Side-chain substitutions in a nanobody modelled against the UPF0178 protein MJA45_10760

A protein surface that mixes hydrocarbon with charge poses a double problem: a binder has to cover the nonpolar side chains without stranding the neighbouring polar groups away from water. The site considered here, on the UPF0178 protein MJA45_10760 from Paenibacillaceae, was such a surface, and the binder was a 125-residue nanobody (VHH). All structures and changes in binding described here were predicted by computation, and none was observed experimentally.

Target sequence, possibly one domain of the protein: MTNKVIVDADACPVKPEIVRTASAFGIEVWMVASFDHRLAPAEGVKVIQVDRSDQSVDLYIANRIGKGDILVTQDFGLATIGLAKQAVVLSNRGQVYTDRTINFLLENRHEQAKKRRGGKHTKGPRPFTDEDRQRFQQTLTKVLKVLQENLQV

Starting nanobody: QVQLVESGGGLVQAGGSLRLSCAASGRTSSLWAMGWFRQAPGKEREFVAAINWADDGTYYADSVKGRFTISRDNAKNTVYLQMNSLKPEDTAVYYCAASTRVNANIDSVEGYNYWGQGTQVTVSS

In silico complex, binder last:
């Protein structure tokens, strides 16, 4: 199988869940990180270090991601690229990105920034919890199962 | 193969409520999404609501947002459509649909490859 999980790794809190889950399916993990983040090598994990530029990460992933791959990211621009390449795109909290999801999140981020510039009080993102880790692992497992079933046509 | 069995349709007065159910059976480990479409006489089948099987994300047509709620029972592979504040324009045959295609367009007919027989919902004024 040539499918892989590509991770935007600099701010990803679920790296252990990704590696464990992908290993159970025999799927390689590509951890794409800036030079400021040091990731330990592991079996089934390919570490790719790139310049800090968002364009460097986007270019690396855009040239290598495709149908049947999974992208894990919080970056909406990168998520859009992954969807255009027919990958499944997941957030760190286990949500599956779609065009509708990305549009909603961009509007919400824009509105929160306007409120903060106007001095208005806004709520920040909720803390990352063990329940979020479990949800992410469950979502990744379900996605890998569906991808595996589709390959067995 | 996935088989879909719908229930819960009927006649109701405007402002009333109905709950539709759809049970999926067969190769349900391959499910990507389940949802509801509807078709009124002389019109094309249109999207109502859907739920992604991987992350439980829900999606609604603009015409039903705030009135309809889609949900699922993981143990039974069953999807529900709770329809509140029903209007005469909600009158239609409601079809349960399922997709086994990764990244299928969740709000279009072409994204779904399994369909139920449909259940009639009639909303009187």
């Amino acid at each position: 199988m040539t499918n892989k999980v590509i991770v935007d790794a600099d701010a990803c809190p679920v790296k252990p869940e990704i590696v464990r889950t992908a290993s159970a399916f025999g799927i390689e993990v590509w951890m794409v990180a800036s030079f400021d983040h040091r990731l330990a090598p592991a079996e089934g994990v390919k570490v790719i270090q790139v310049d800090r530029s968002d364009q460097s990460v986007d270019l690396y992933i855009a040239n290598r991601i495709g149908k049947g791959d999974i992208l894990v990211t919080q970056d909406f621009g990168l998520a859009t690229i992954g969807l255009a390449k027919q990958a499944v795109v997941l957030s760190n909290r286990g949500q599956v990105y779609t065009d509708r999801t990305i549009n909603f999140l961009l509007e919400n981020r824009h509105e929160q920034a306007k409120k903060r510039r106007g001095g208005k009080h806004t709520k920040g993102p909720r803390p990352f919890t063990d329940e979020d880790r479990q949800r992410f692992q469950q979502t990744l497992t379900k996605v890998l199962k569906v991808l595996q079933e589709n390959l067995q046509v | 193969q996935v088989q879909l069995v719908e229930s819960g349709g009927g006649l109701v007065q405007a402002g009333g409520s109905l709950r539709l159910s759809c049970a999926a059976s067969g190769r349900t480990s391959s499910l990507w999404a389940m949802g509801w479409f509807r078709q009124a006489p002389g019109k094309e089948r249109e999207f109502v609501a859907a739920i992604n099987w991987a992350d439980d994300g829900t999606y609604y047509a603009d015409s039903v947002k705030g009135r309809f709620t889609i949900s699922r029972d993981n143990a039974k592979n069953t999807v529900y459509l709770q329809m509140n504040s029903l209007k005469p324009e909600d009158t239609a045959v409601y079809y349960c649909a399922a997709s086994t295609r990764v990244n299928a367009n969740i709000d279009s007919v072409e994204g779904y490859n399994y369909w139920g027989q449909g259940t009639q919902v009639t909303v009187s004024s």

Residues were numbered sequentially along each chain, not by an antibody scheme. On the target, a helical stretch presented V143, V146 and L147 among the polar K142, E149 and N150. The site also included V88 on a strand, V96 in a loop and R100 in another helix. In each round, a script made substitutions in the best nanobody so far, called the parent.

Round 1 combined R27K+A54N. R27, in CDR1, grazed target E149, while A54, in CDR2, lay lightly against target V96, T139, K142 and V143. Against the parent, the variant lost heavily on predicted affinity. No reliable binding pose emerged. An amide may have been poorly suited to the valines around position 54, but its effect could not be separated from that of the lysine.

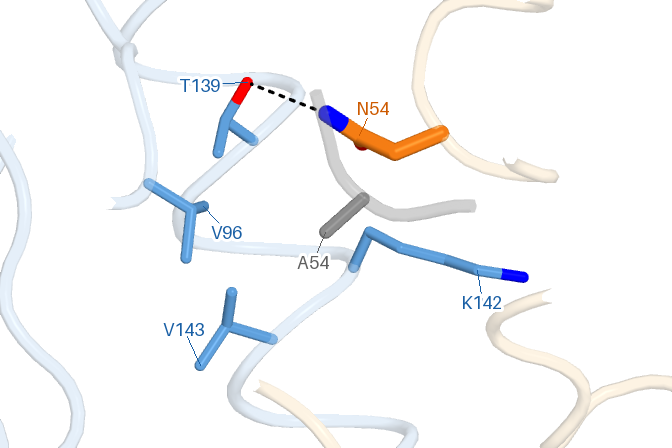
A54N near V96, T139, K142 and V143, with the old side chain in gray, the new one in orange and target residues in blue. The close-ups each come from a single predicted structure, whose polar contacts are dashed; the text follows the consensus of the predictions, so the two can differ.

Round 2 tested A54V alone, enlarging the methyl group that only brushed target V96, T139, K142 and V143. The modelled complex seemed about as tightly bound as before. Valine packed against target K142 and V143, but a hydrogen bond from the backbone of framework Y60 to target R100 disappeared. Gain and loss may have cancelled, and the parent was kept.

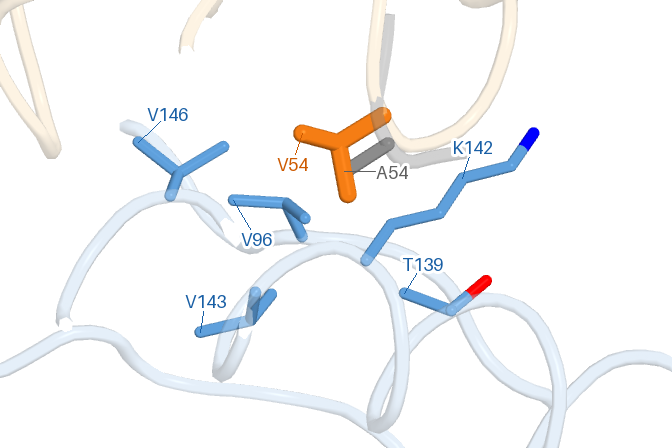
A54V with target V96, T139, K142, V143 and V146.

Round 3 introduced W32V+N52Q. W32, in CDR1, rested on target V88 and V96, and N52, in CDR2, just reached V96. The predicted hold on the target became much looser, and the variant could not be placed with confidence. Valine cannot span the surface that an indole ring covers, a plausible cause, although the glutamine may also have contributed.

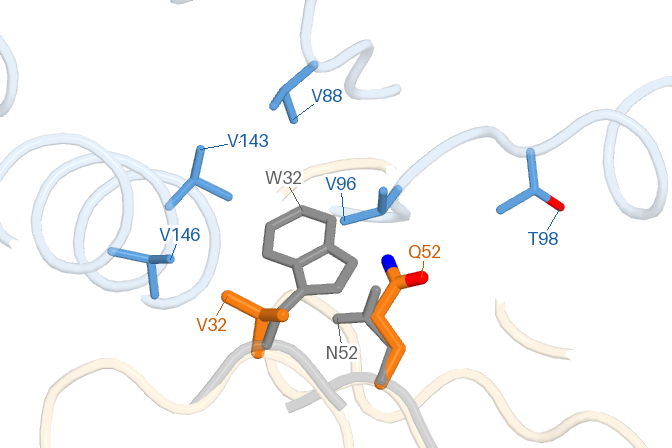
W32V+N52Q, laid onto the parent's pose, with target V88, V96, T98, V143 and V146.

In round 4, R27L+D55S replaced the arginine skimming target E149 and a CDR2 aspartate that packed on target Q95 and V96 and hydrogen-bonded to the V96 backbone. The variant fell far behind the parent in computed affinity. L27 found no stable contact, and S55 kept only the packing on V96. Binder S30 took over hydrogen bonding to E149 from S29 and packed on target V146, which apparently did not make up for the lost backbone bond or positive charge.

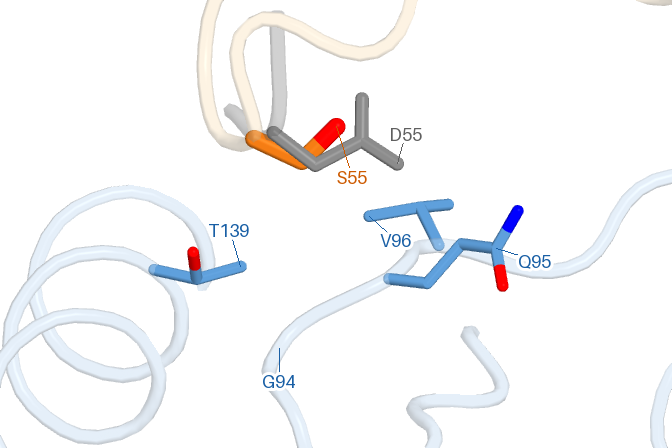
D55S with target G94, Q95, V96 and T139.

Round 5 paired A54Y+R101K. A54 sat loosely beside target V96, T139, K142 and V143, whereas R101, in CDR3, had no persistent partner. The complex was predicted to be far more loosely bound and had no dependable pose. Since the lysine conserved charge at a position off the interface, crowding by tyrosine was the likelier, though unisolated, cause.

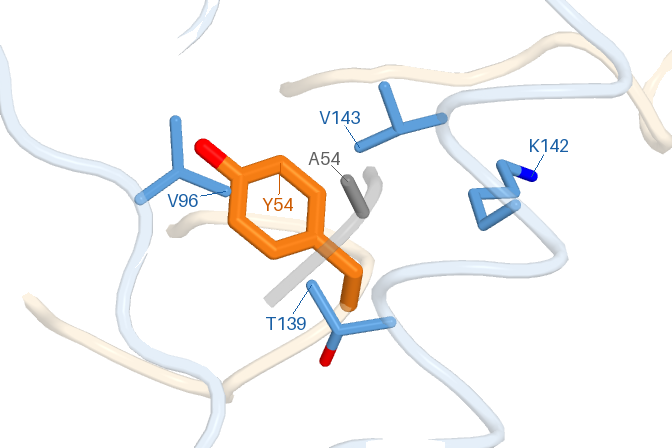
A54Y with target V96, T139, K142 and V143.

Round 6 made S29E+N52D, altering a CDR1 serine hydrogen-bonded to target E149 and the asparagine at the edge of target V96. The computed effect was a much weaker hold, with no trustworthy pose. Either carboxylate could have been responsible: one would face the like charge of E149, and the other would have to shed water beside a valine.

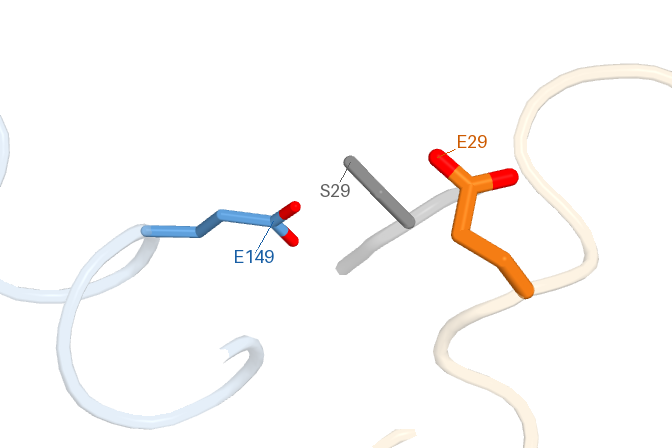
S29E beside target E149.

Round 7 applied A54F alone to the alanine lightly touching target V96, T139, K142 and V143. The variant lost to the parent on predicted affinity by a wide margin, and its position on the target was unresolved. Because valine had been tolerated, the space probably admitted a compact nonpolar group but not an aromatic ring.

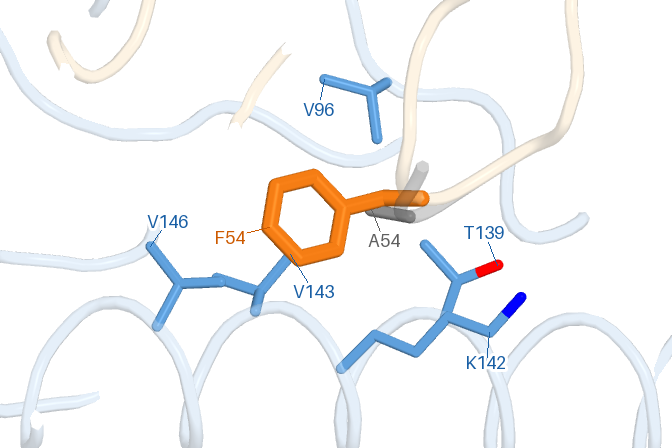
A54F with target V96, T139, K142, V143 and V146.

Round 8 combined A54M+T100I. Besides the alanine near target K142 and V143, this changed a CDR3 threonine whose backbone hydrogen-bonded to target N150. The modelled complex seemed much more loosely bound, and no convincing pose was found. Methionine may have been too long for position 54. Isoleucine retains the backbone groups, so any harm at position 100 would presumably have come through bulk or loop shape.

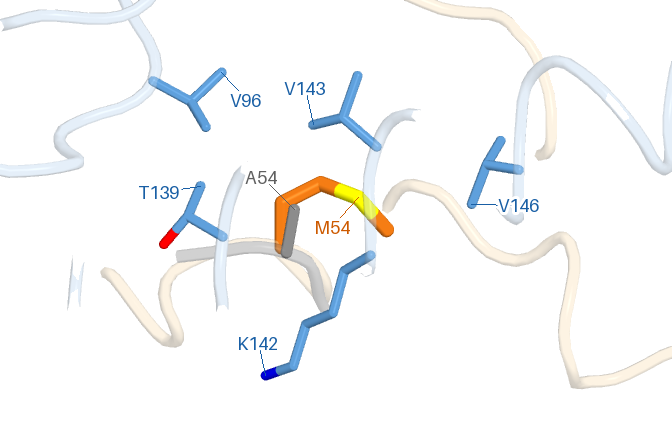
A54M with target V96, T139, K142, V143 and V146.

Round 9 changed adjacent CDR1 serines through S29T+S30L. S29 hydrogen-bonded to target E149, and S30 made glancing contact with target V146 and E149. The predicted grip loosened sharply. Yet T29 kept the bond to E149 and added a backbone hydrogen bond with target K142, while L30 packed on E149. These contacts did not explain the loss.

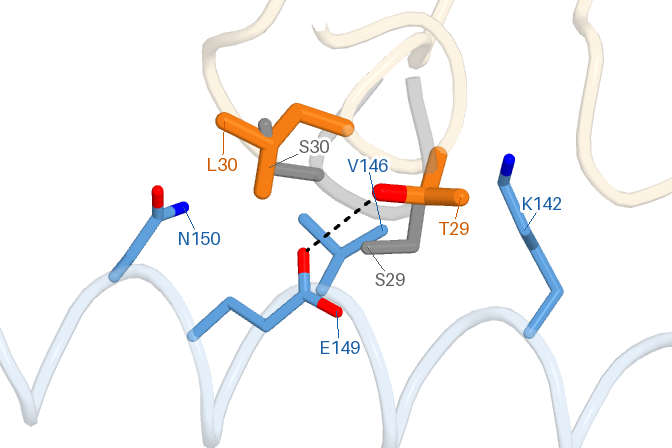
S29T+S30L with target K142, V146, E149 and N150.

Round 10 introduced T100Y+V102L in CDR3, where the T100 backbone bonded to target N150 and V102 lay against target V146 and L147. Predicted affinity was far below the parent's, and the variant had no well-defined pose. Enlarging both residues at once may have kept the loop from settling against the helix.

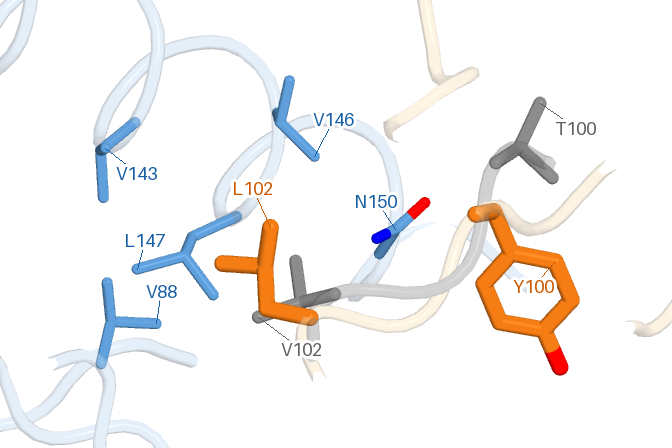
T100Y+V102L with target V88, V143, V146, L147 and N150.

Round 11 made S29K+D107E. S29 hydrogen-bonded to target E149, and D107, in CDR3, formed a salt bridge with target R100. The modelled complex seemed more tightly bound, and this variant became the parent. K29 packed on E149, placing positive charge near the acid without a defined salt bridge. E107 kept the salt bridge and also packed on R100, probably owing to its extra methylene. Either substitution could have supplied the gain.

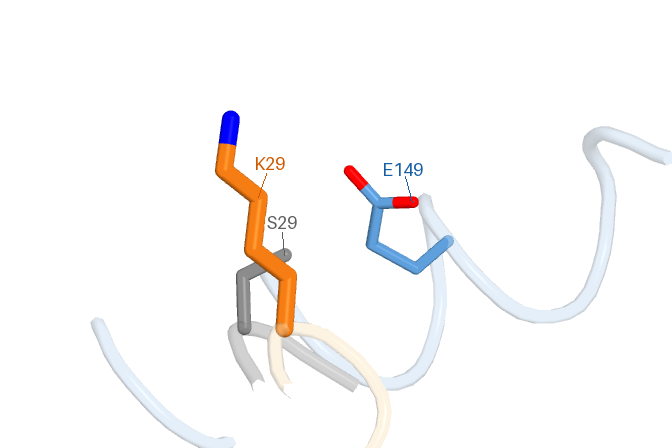
S29K beside target E149.

In round 12, N103G+E107D removed a CDR3 asparagine that hydrogen-bonded to the backbone of target A87 and packed on V88, and shortened the glutamate paired with target R100. The computed hold was much looser, with no reliable pose. Aspartate had supported a pose in the starting design, so suspicion fell mainly on glycine, which lacks a side chain and makes loops more flexible.

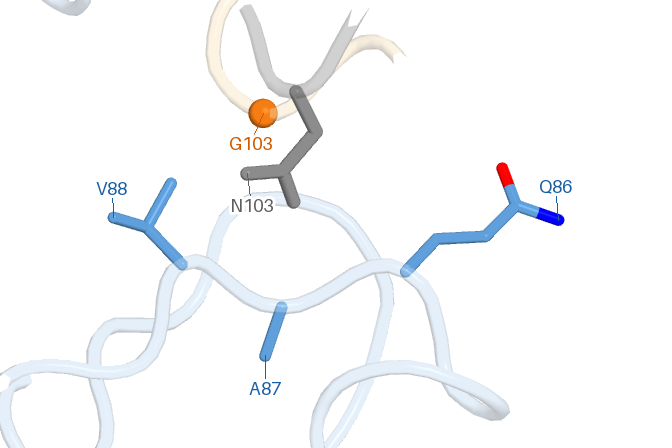
N103G with target Q86, A87 and V88.

Round 13 combined N52L+A54V in CDR2. Both old residues only grazed target V96, and A54 also brushed T139, K142 and V143. The variant beat the parent on predicted affinity and replaced it. L52 packed on V96, and V54 on K142 and V143. Binder Y59 began packing on target R100, while E107 stopped doing so. Since A54V alone had tied in an earlier parent, the gain probably arose from leucine covering V96 or from the pair acting together.

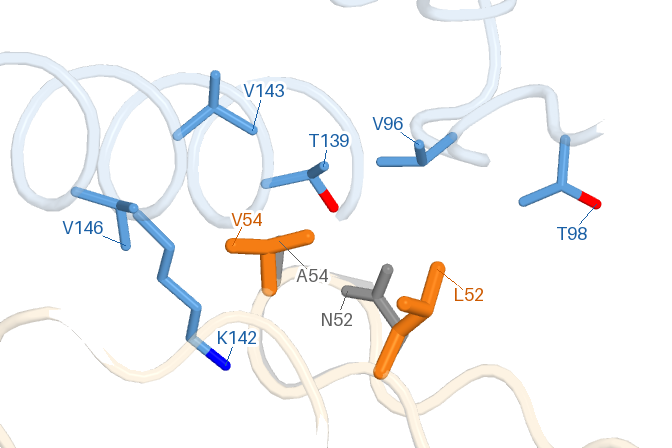
N52L+A54V with target V96, T98, T139, K142, V143 and V146.

Round 14 tested W53T alone, at a CDR2 tryptophan that scarcely reached target K142. The complex was predicted to be more tightly bound, and the substitution was carried forward. T53 made only faint contact with target K142 and V146, but the backbone of binder S30 gained a hydrogen bond to target N150. The benefit was probably indirect, with removal of an underused ring letting CDR1 settle against the helix.

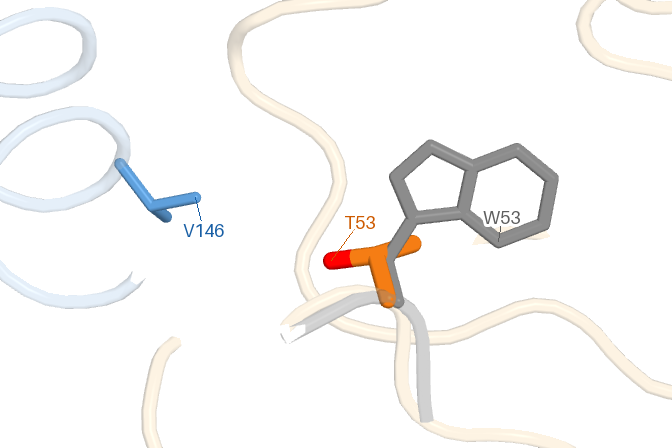
W53T near target V146.

Round 15 introduced V102T+N103D. V102 now packed on target L147, and N103 bonded to the target A87 backbone and packed on V88. The predicted hold was neither appreciably tighter nor looser, so the parent stayed. T102 shifted to V88, while D103 formed a salt bridge with target K67 and both packed on and hydrogen-bonded to Q86. Binder W32 gained packing on target V143, and the binder T100 backbone bonded to N150. One set of contacts seemed to have been traded for a comparable one.

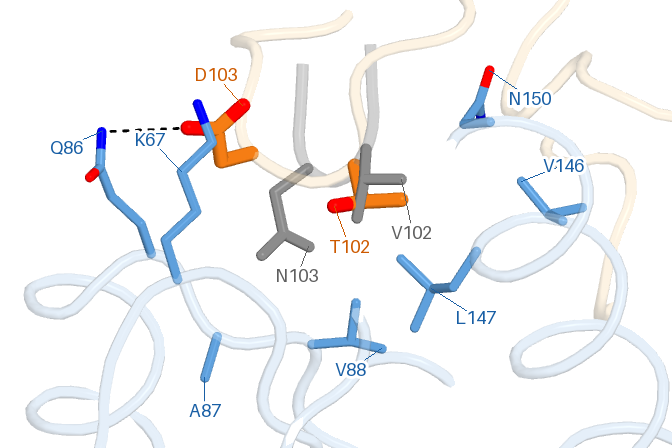
V102T+N103D with target K67, Q86, A87, V88, V146, L147 and N150.

Round 16 paired S30Q+V102H. S30 packed on target E149 and bonded through its backbone to N150, while V102 rested on target L147. The variant roughly tied on computed affinity and was not adopted. Q30 kept the serine's contacts and added packing on N150. H102 packed on target V88 and L147 and hydrogen-bonded to the Q86 backbone. However, binder N103 lost its contacts with A87 and V88, and W32 moved from target V96 to V143 and V146, which may have offset the gains.

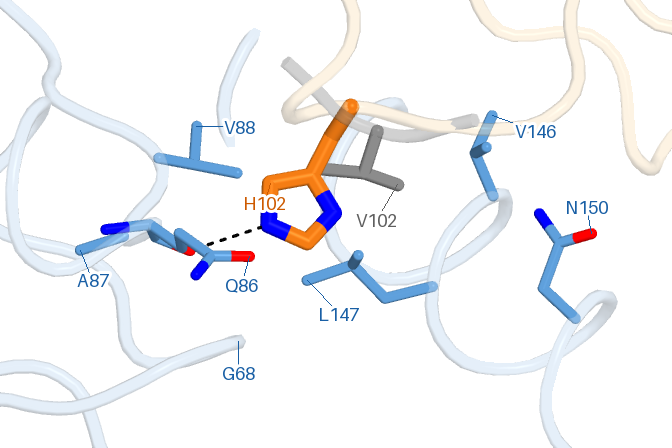
V102H with target G68, Q86, A87, V88, V146, L147 and N150.

Round 17 made L52W+T53I, replacing the leucine on target V96 and the threonine just touching K142 and V146. The modelled complex seemed far more loosely bound. W52 packed on target V96 and T98, I53 merely brushed K142, and binder D56 gained a salt bridge with K142. Meanwhile, W32 left V96 for V143 and V146, and the backbone bonds from binder S30 to N150 and Y60 to R100 vanished. The added bulk may have shifted the nanobody out of register.

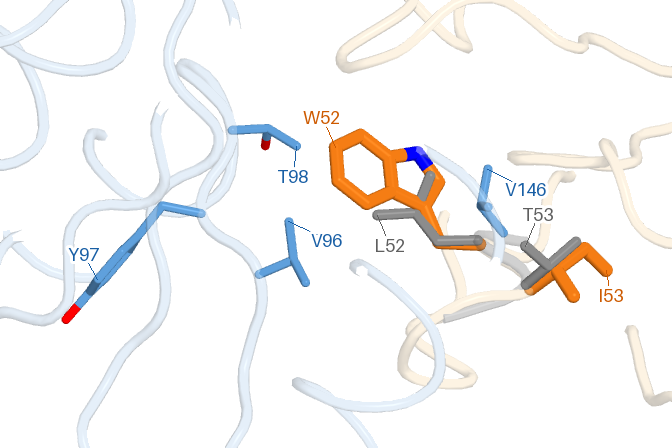
L52W+T53I with target V96, Y97, T98 and V146.

Round 18 combined L52N+N103P, changing the leucine packed on target V96 and the asparagine engaging target A87 and V88. The predicted hold weakened greatly. N52 only skimmed V96, and P103 only skimmed target Y97. Binder V102 moved from L147 to V88, and W32 added packing on V143 and V146. Reduced cover of V96 and proline's inability to donate a hydrogen bond were both plausible causes.

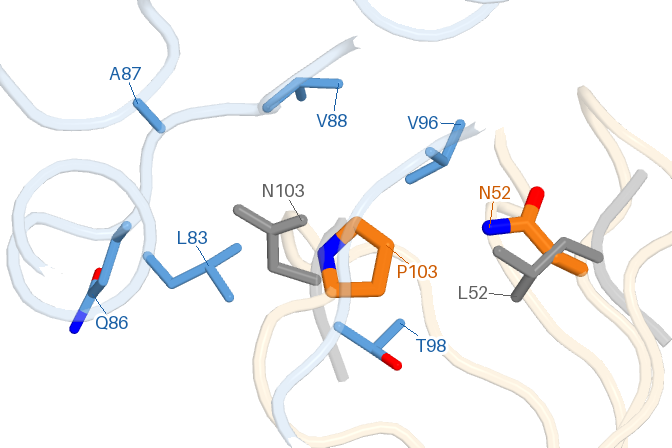
L52N+N103P with target L83, Q86, A87, V88, V96 and T98.

The best design overall came from round 14 and carried S29K+N52L+W53T+A54V+D107E. It was predicted to bind far more strongly than the starting nanobody, with a confidently modelled interface.

Final nanobody: QVQLVESGGGLVQAGGSLRLSCAASGRTKSLWAMGWFRQAPGKEREFVAAILTVDDGTYYADSVKGRFTISRDNAKNTVYLQMNSLKPEDTAVYYCAASTRVNANIESVEGYNYWGQGTQVTVSS

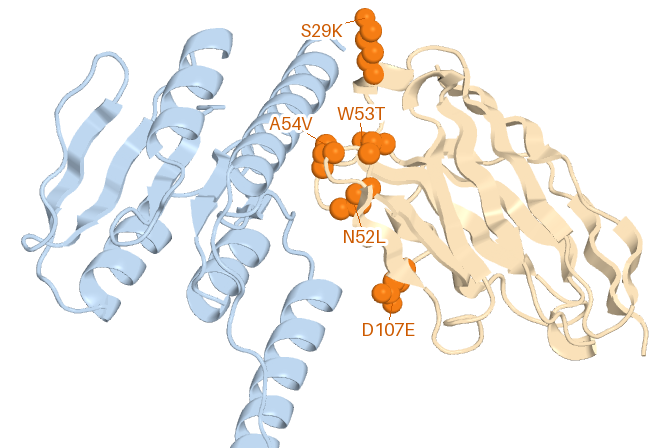
The final complex, with the target in pale blue, the binder in pale orange and side chains that differ from the start as orange spheres.

Taken together, the predictions favored closely fitted nonpolar side chains over the target's hydrophobic residues: W32 on V88 and V96, L52 on V96, V54 on V143 and K142, and V102 on L147, with the small T53 alongside. Around these they favored complementary charge, with binder R27 and K29 at target E149, where R27 formed a salt bridge in the final model, and binder E107 at target R100. Hydrogen bonds tied binder D55 and N103 to the target backbone at V96 and A87, and the binder backbone at S30 and Y60 to target N150 and R100.

The predictions disfavored phenylalanine at binder position 54 and, less directly, tryptophan at 53. Paired substitutions also cast doubt on other long or polar residues at 54, a smaller residue at 32, acids at 29 or 52, replacements for R27, D55 or T100, and glycine or proline at 103. Positions 102 and 103 accepted some polar alternatives without a predicted gain. Additional contacts did not reliably improve modelled binding, particularly when they came at the cost of existing ones.